# Designing a minibinder against RecX

The target is the regulatory protein RecX from Pseudomonadota.

Target sequence: MGFTALSLKGRALRLLSQREHSRDELRRKLARHVQEGEDLEAVLDDLQAKDFISEARVVESTVHRRASRLGAARIRQELQAKGVAPDLVQQAVAGLHDTEFARAHALWARRFDALPGDARERGRQGRFLLTRGFSGEVIHRVLRGEIPDDRDSQA

Starting minibinder: SEEEREEIMITLRRMQIVIYFLLFELEDESSAAARASASSEFVRRNRRRRRVLSRMLRAVDRALDFLQQ

The predicted pose of the binder on its target:
Amino acid sequence: MGFTALSLKGRALRLLSQREHSRDELRRKLARHVQEGEDLEAVLDDLQAKDFISEARVVESTVHRRASRLGAARIRQELQAKGVAPDLVQQAVAGLHDTEFARAHALWARRFDALPGDARERGRQGRFLLTRGFSGEVIHRVLRGEIPDDRDSQA
Amino acid sequence: SEEEREEIMITLRRMQIVIYFLLFELEDESSAAARASASSEFVRRNRRRRRVLSRMLRAVDRALDFLQQ
């Protein structure tokens, strides 16, 4: 079984079949695979014209998959790593802040049976939320027993 | 609902790209097989697979067009 090298377009399609990619992310992953006679920007132009490349869908996919388990800080990092443009990252993160308290409270309620009864437990519950990227202000509100109302959970 | 419509469109776009990739990969296999003088059974099987995938792609494309109206 011989190895058949995929064309630049074939490699791009393989990546896109696995998940959404931004144009910058595809460029970075494909740059070292450009062969004689291939034009990377032309391939990306073609795929973008087919609507196979969309930063909006990268954002939507990441938020949909992550928002129930991660705070805005971690989602920002993931979007940046996926090559999403800074202004689009900022827009997505701003929207996530509006729901962050409700999301953190929902995650907390799924994981813990009660508010912390002492400093050790407060530290344990706080670290759980902090490592998932929730802000200290949001964590403080959850751990002191605030409960989201309908307006906190609706965007 | 708007949420259900959006979820369906996301799924259809994923299917569209996967089918397009499989068609691209199948065409590449067909070209390699032609250079290697592959058996007629292999060629006929690949032609059938291409027809099925193309039909599926057209159905997905039509569904996406309908939902975007």

All structures and binding outcomes here are predicted from models of the binder with its target, not measured.

## Along the binder's first helix

The first variant, D28Q, scores above the starting design and becomes the incumbent, the best design so far. The edit replaces a negative charge with a neutral amide. Neither side chain holds a steady contact with RecX, so the contacts do not explain the gain.

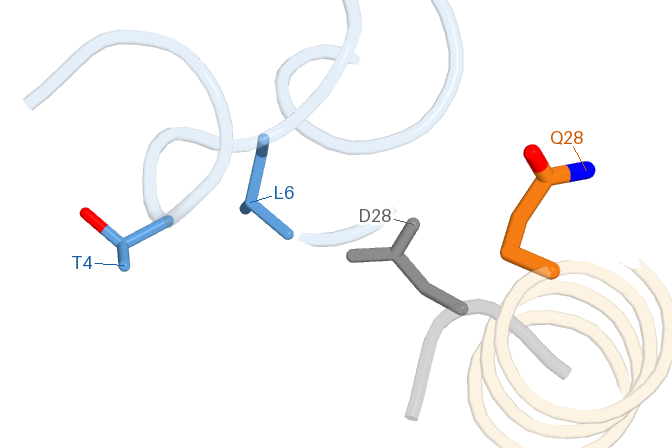
Edit D28Q near target T4 and L6, with the old side chain gray, the new one orange and target residues blue. In every panel, a dashed line is a polar contact in that particular model; only those that persist from model to model count as bonds in the text.

With Y20E, the modelled interface deteriorates sharply, and the incumbent stays. The tyrosine lies against target L13, K50 and F52, whereas the glutamate variant cannot be placed reliably. Leucine, phenylalanine and the stem of a lysine offer a largely nonpolar surface, which probably suits a ring much better than a carboxylate.

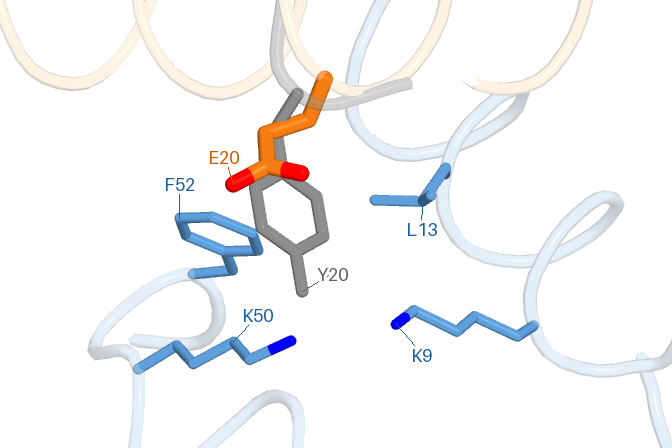
Edit Y20E with target K9, L13, K50 and F52.

F21V ranks lower and is dropped. The phenylalanine covers target L13 and R14, while the valine variant's position on RecX is uncertain. Valine is also hydrophobic, but it may be too short to span this patch, and its branching near the backbone is less favorable in a helix.

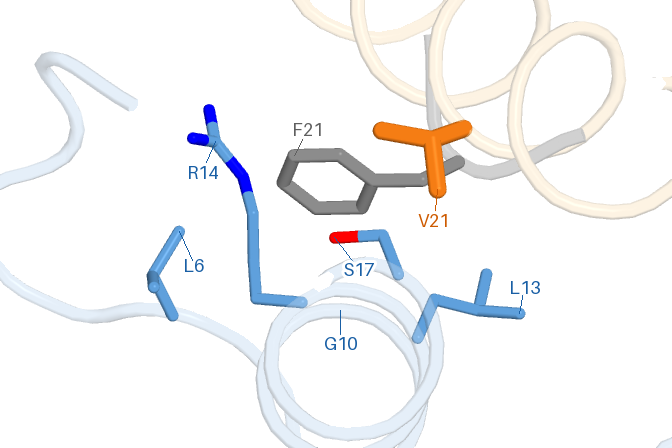
Edit F21V with target L6, G10, L13, R14 and S17.

E7D leaves the ranking about level and is not adopted. The glutamate rests against target H64, and the shorter aspartate forms a hydrogen bond to it. Either acid appears to suit this histidine.

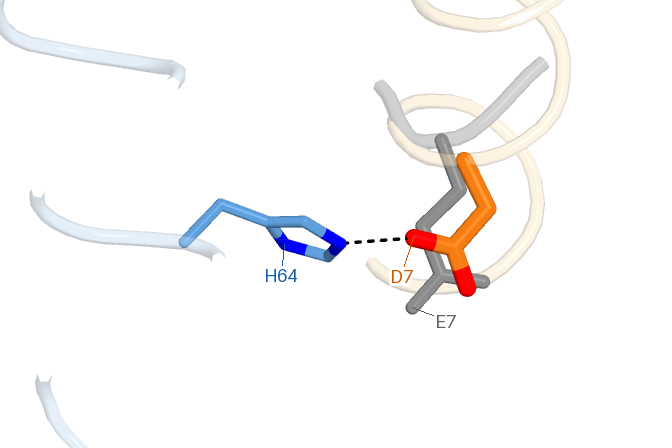
Edit E7D with target H64.

The paired edits R13S/F24I score far below the incumbent and are discarded. Binder R13 forms a salt bridge with target D51 and lies along target R57, while binder F24 covers target K9, G10 and L13. The variant has no dependable modelled placement. Smaller side chains could cost contact at both sites, but the loss cannot be assigned to either edit alone.

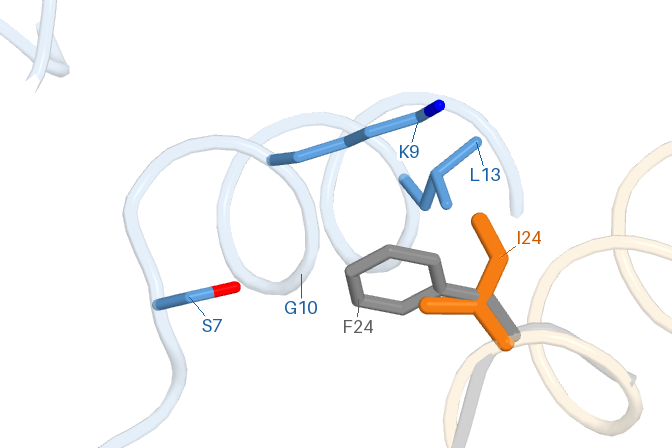
Edit F24I with target S7, K9, G10 and L13, the variant overlaid on the earlier design's pose.

## The two ends of the first helix

With E6F the modelled interface improves, and this variant becomes the incumbent. The glutamate has no steady partner, although in the starting model it sits near the like charge of target E60. The phenylalanine settles against target E60, S61 and H64, plausibly adding buried surface where an acid offers little.

Elsewhere, binder E7 gains a hydrogen bond to target H64 and binder I17 reaches target L13. Binder F21 and F24 lose touch with target R14 and G10, respectively.

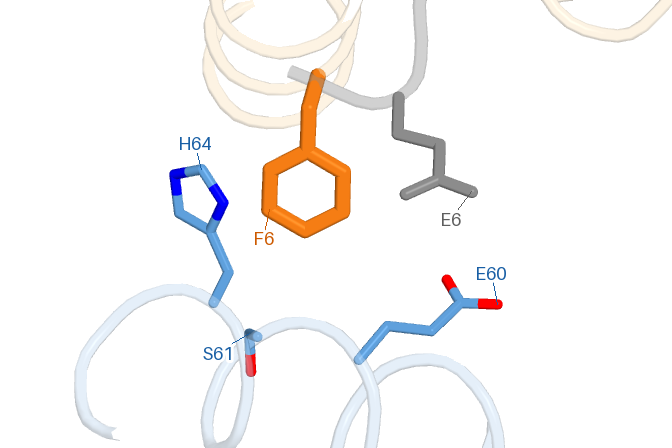
Edit E6F with target E60, S61 and H64.

E25I/S31E ranks higher, and both edits are carried forward. Position 25 only grazes target L6 with either side chain, and position 31 has no steady contact before or after.

The contact changes occur elsewhere. Binder E7, R14 and V18 gain close contact with target H64, E20 and S17, respectively. Binder I17 leaves target L13, and binder Y20 loses a hydrogen bond to target K9. A small shift in the helix's seating could account for the gain, but neither edit can be credited separately.

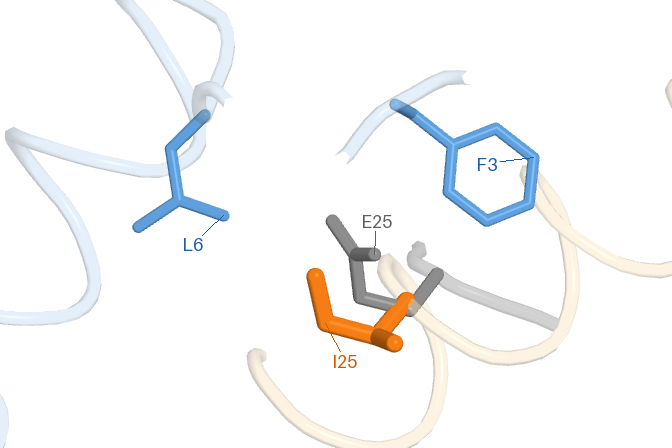
Edit E25I with target F3 and L6.

## The binder's outer positions

V43R, in the second helix, is predicted to be harmless but no help, so the incumbent stays. Neither valine nor arginine engages RecX, which probably explains why a new charge matters so little.

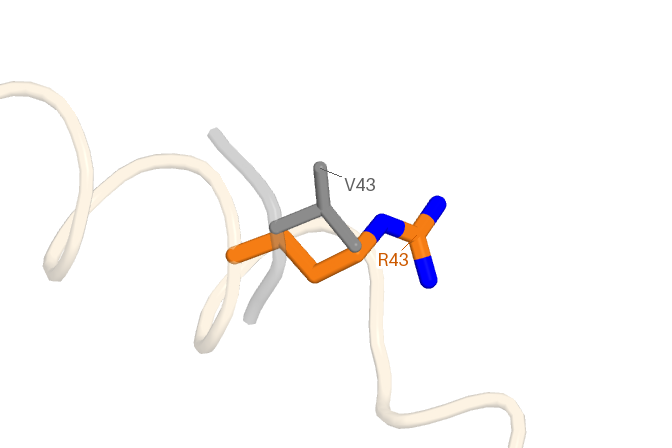
Edit V43R, with no target residue near enough to draw.

M9K also scores about level and is set aside. Although it belongs to the first helix, position 9 makes no lasting contact with RecX as either methionine or lysine.

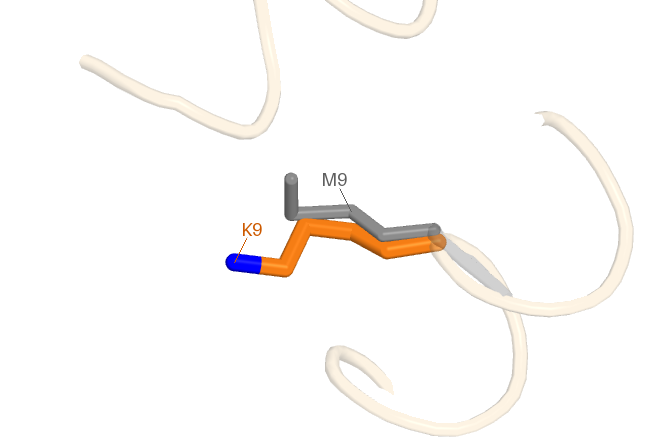
Edit M9K, with no target residue near enough to draw.

## Facing the target's K9 to E20 stretch

F24H leaves the ranking essentially unchanged and is not kept. Histidine preserves the phenylalanine's contacts with target K9 and L13, gives up G10 and adds a hydrogen bond to target S7. Binder I17 regains target L13, while binder V18 loses target S17. A flat ring seems to serve here even when polar, with the hydrogen bond perhaps offsetting lost nonpolar contact.

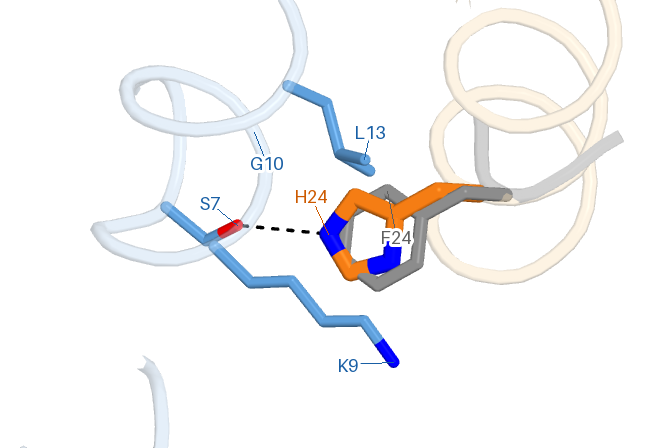
Edit F24H with target S7, K9, G10 and L13.

R14Y is predicted to be very harmful and is rejected. The binder's arginine hydrogen-bonds to the backbone of target L16, lies against target R19 and E20, and forms a salt bridge with that glutamate. Tyrosine merely brushes target S17, and binder E7 also loses its close fit against target H64. A rigid, neutral ring evidently cannot reproduce this polar network.

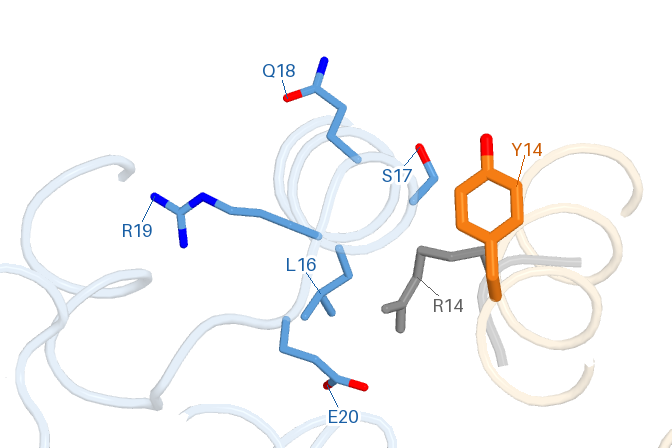
Edit R14Y with target L16, S17, Q18, R19 and E20.

R14N scores below the incumbent, which is retained. Asparagine makes only slight contact with target S17, losing the backbone hydrogen bond and the salt bridge, and binder F21 parts from target L6. The amide can donate hydrogen bonds, but it presumably lacks the reach and charge this site needs.

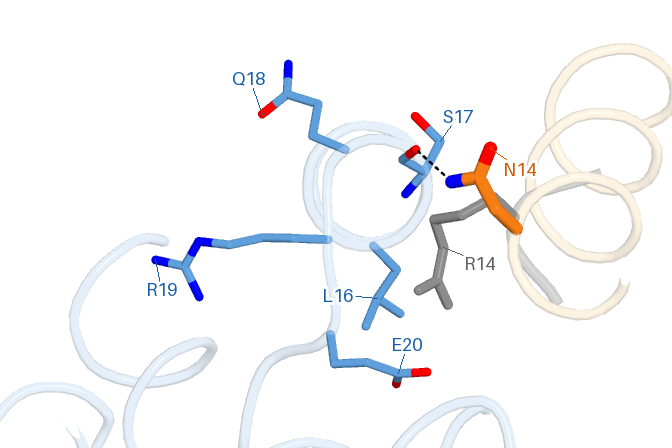
Edit R14N with target L16, S17, Q18, R19 and E20.

## The second helix and the target's N-terminus

N46V makes no appreciable difference to the ranking and is not adopted. This second-helix position has no steady contact with RecX as a polar or a nonpolar residue, so the interface seems indifferent to the swap.

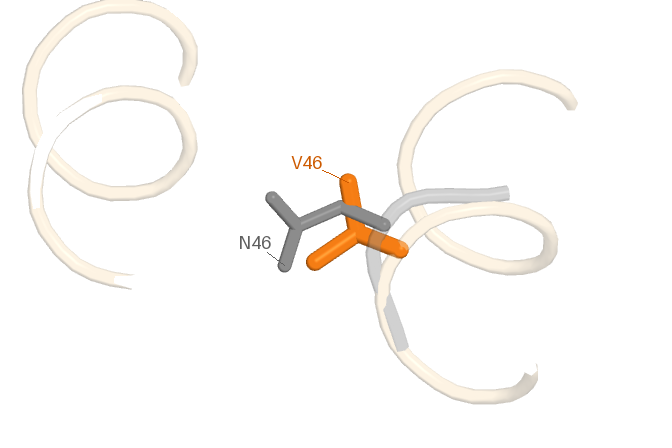
Edit N46V, with no target residue near enough to draw.

E29I ranks alongside the incumbent without replacing it. The glutamate, late in the first helix, just skims target M1, and isoleucine holds no contact. So marginal an encounter with the end of a chain probably contributes little.

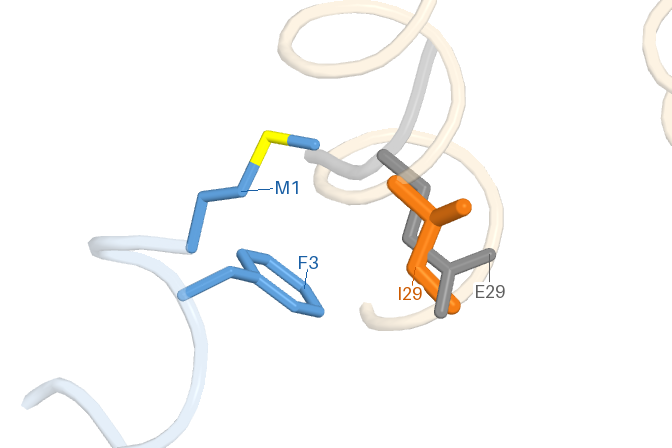
Edit E29I with target M1 and F3.

## Around target E20, R57 and H64

Under E7Q/R14K the modelled interface deteriorates, and neither edit is kept. Glutamine only grazes target H64, where the glutamate has both close contact and a hydrogen bond. Lysine brushes target S17 and Q18 and makes none of the arginine's interactions. Binder Y20 regains its hydrogen bond to target K9, while binder V18 loses target S17.

The edits are not tested separately, but the contacts suggest that positive charge alone does not replace arginine's broad, hydrogen-bonding guanidinium group.

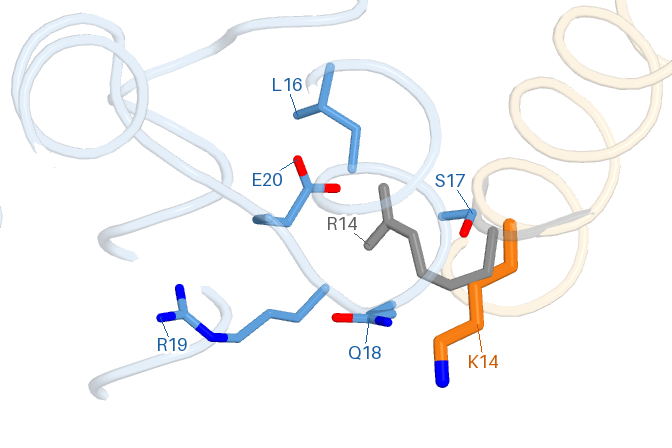
Edit R14K with target L16, S17, Q18, R19 and E20.

R13Y is predicted to be neutral, and the incumbent stands. Tyrosine still lies along target R57. It forfeits the salt bridge with target D51 but also removes a positive charge from beside R57, and these effects may cancel. Binder F21 loses target L6. The salt bridge thus looks dispensable when a large side chain remains, though this does not settle why R13S/F24I fares poorly.

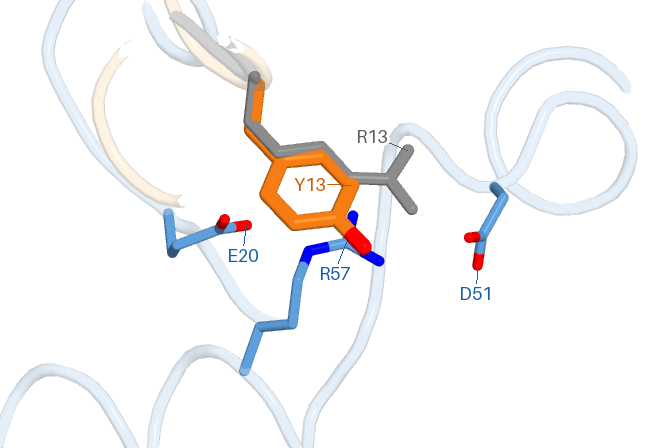
Edit R13Y with target E20, D51 and R57.

E7N scores about the same as the incumbent and is passed over. Asparagine keeps only a faint contact with target H64, without the hydrogen bond. That bond therefore appears to add little, which points toward R14K as the likelier source of the loss in E7Q/R14K.

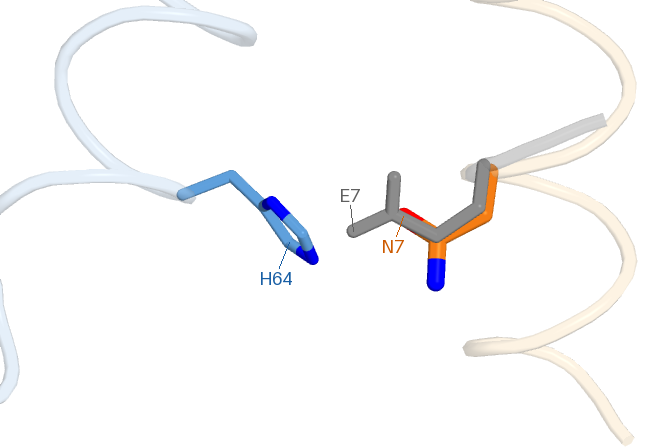
Edit E7N with target H64.

## Beside target F3 and S17

R14Y/E29F ranks far lower and is discarded. Phenylalanine at 29 trades a glancing contact with target M1 for a fuller one with target F3. Tyrosine at 14 only skims target R19, losing the arginine's bonds to target L16 and E20, and binder F21 loses target L6. Since R14Y alone causes a large drop, it probably dominates here, and the new aromatic contact does not rescue it.

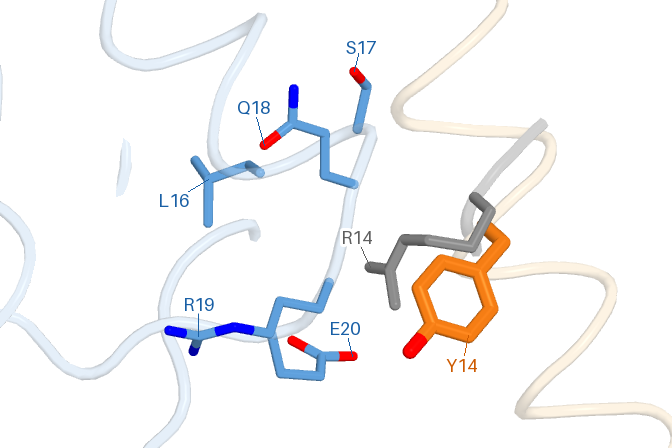
Edit R14Y with target L16, S17, Q18, R19 and E20.

I17Q is predicted to be harmful, so isoleucine stays. It nestles against target L16, S17 and F52, whereas glutamine keeps only L16 and F52. Binder I10 gains contact with target H64, but binder Q16, Y20 and F21 lose target F52, K50 and L6, respectively. A polar amide on this nonpolar patch seems to loosen the neighboring contacts as well.

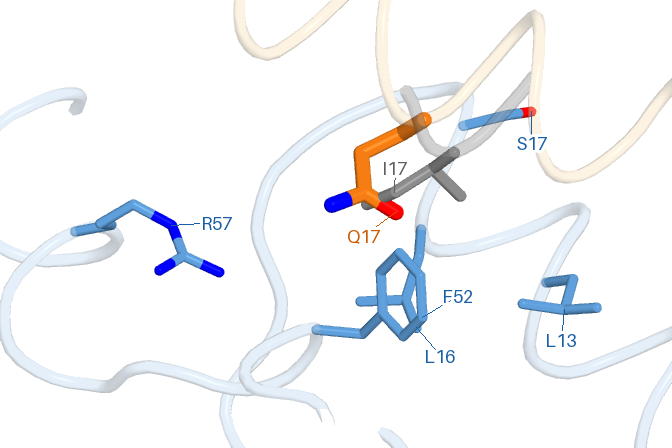
Edit I17Q with target L13, L16, S17, F52 and R57.

## The resulting complex

The best design carries E6F/E25I/D28Q/S31E. It ranks far higher than the starting design, and its interface is predicted with confidence.

Final minibinder: SEEERFEIMITLRRMQIVIYFLLFILEQESEAAARASASSEFVRRNRRRRRVLSRMLRAVDRALDFLQQ

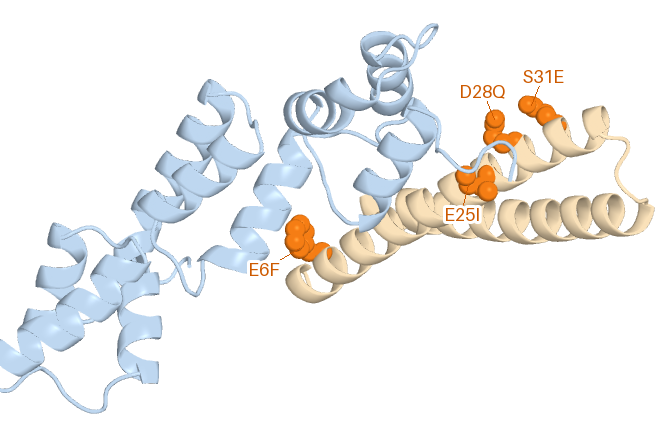
The whole final complex, with RecX pale blue, the binder pale orange and side chains that differ from the start as orange spheres.

## What RecX wants from a binder

The predictions favor a helix that lays a hydrophobic strip across target L13, L16 and F52. Binder I17, Y20 and F21 form its center, with a nonpolar side chain favored at 17 and large aromatic rings at 20 and 21. Position 24 extends the strip toward target K9 and accepts phenylalanine or histidine.

Beside this strip, the models favor arginine at binder position 14, where it reaches both target E20 and the backbone of target L16. They also prefer phenylalanine to glutamate at binder position 6, against target E60 and H64. Binder position 13 accepts arginine or tyrosine, and position 7 tolerates glutamate, aspartate or asparagine. Binder positions 9, 29, 43 and 46 are indifferent to the single edits tried. D28Q and the pair E25I/S31E are favored, although no direct contact explains why.

The predictions argue against replacing binder R14, putting an acid at 20 or an amide at 17, shrinking the ring at 21 to valine, and combining serine at 13 with isoleucine at 24.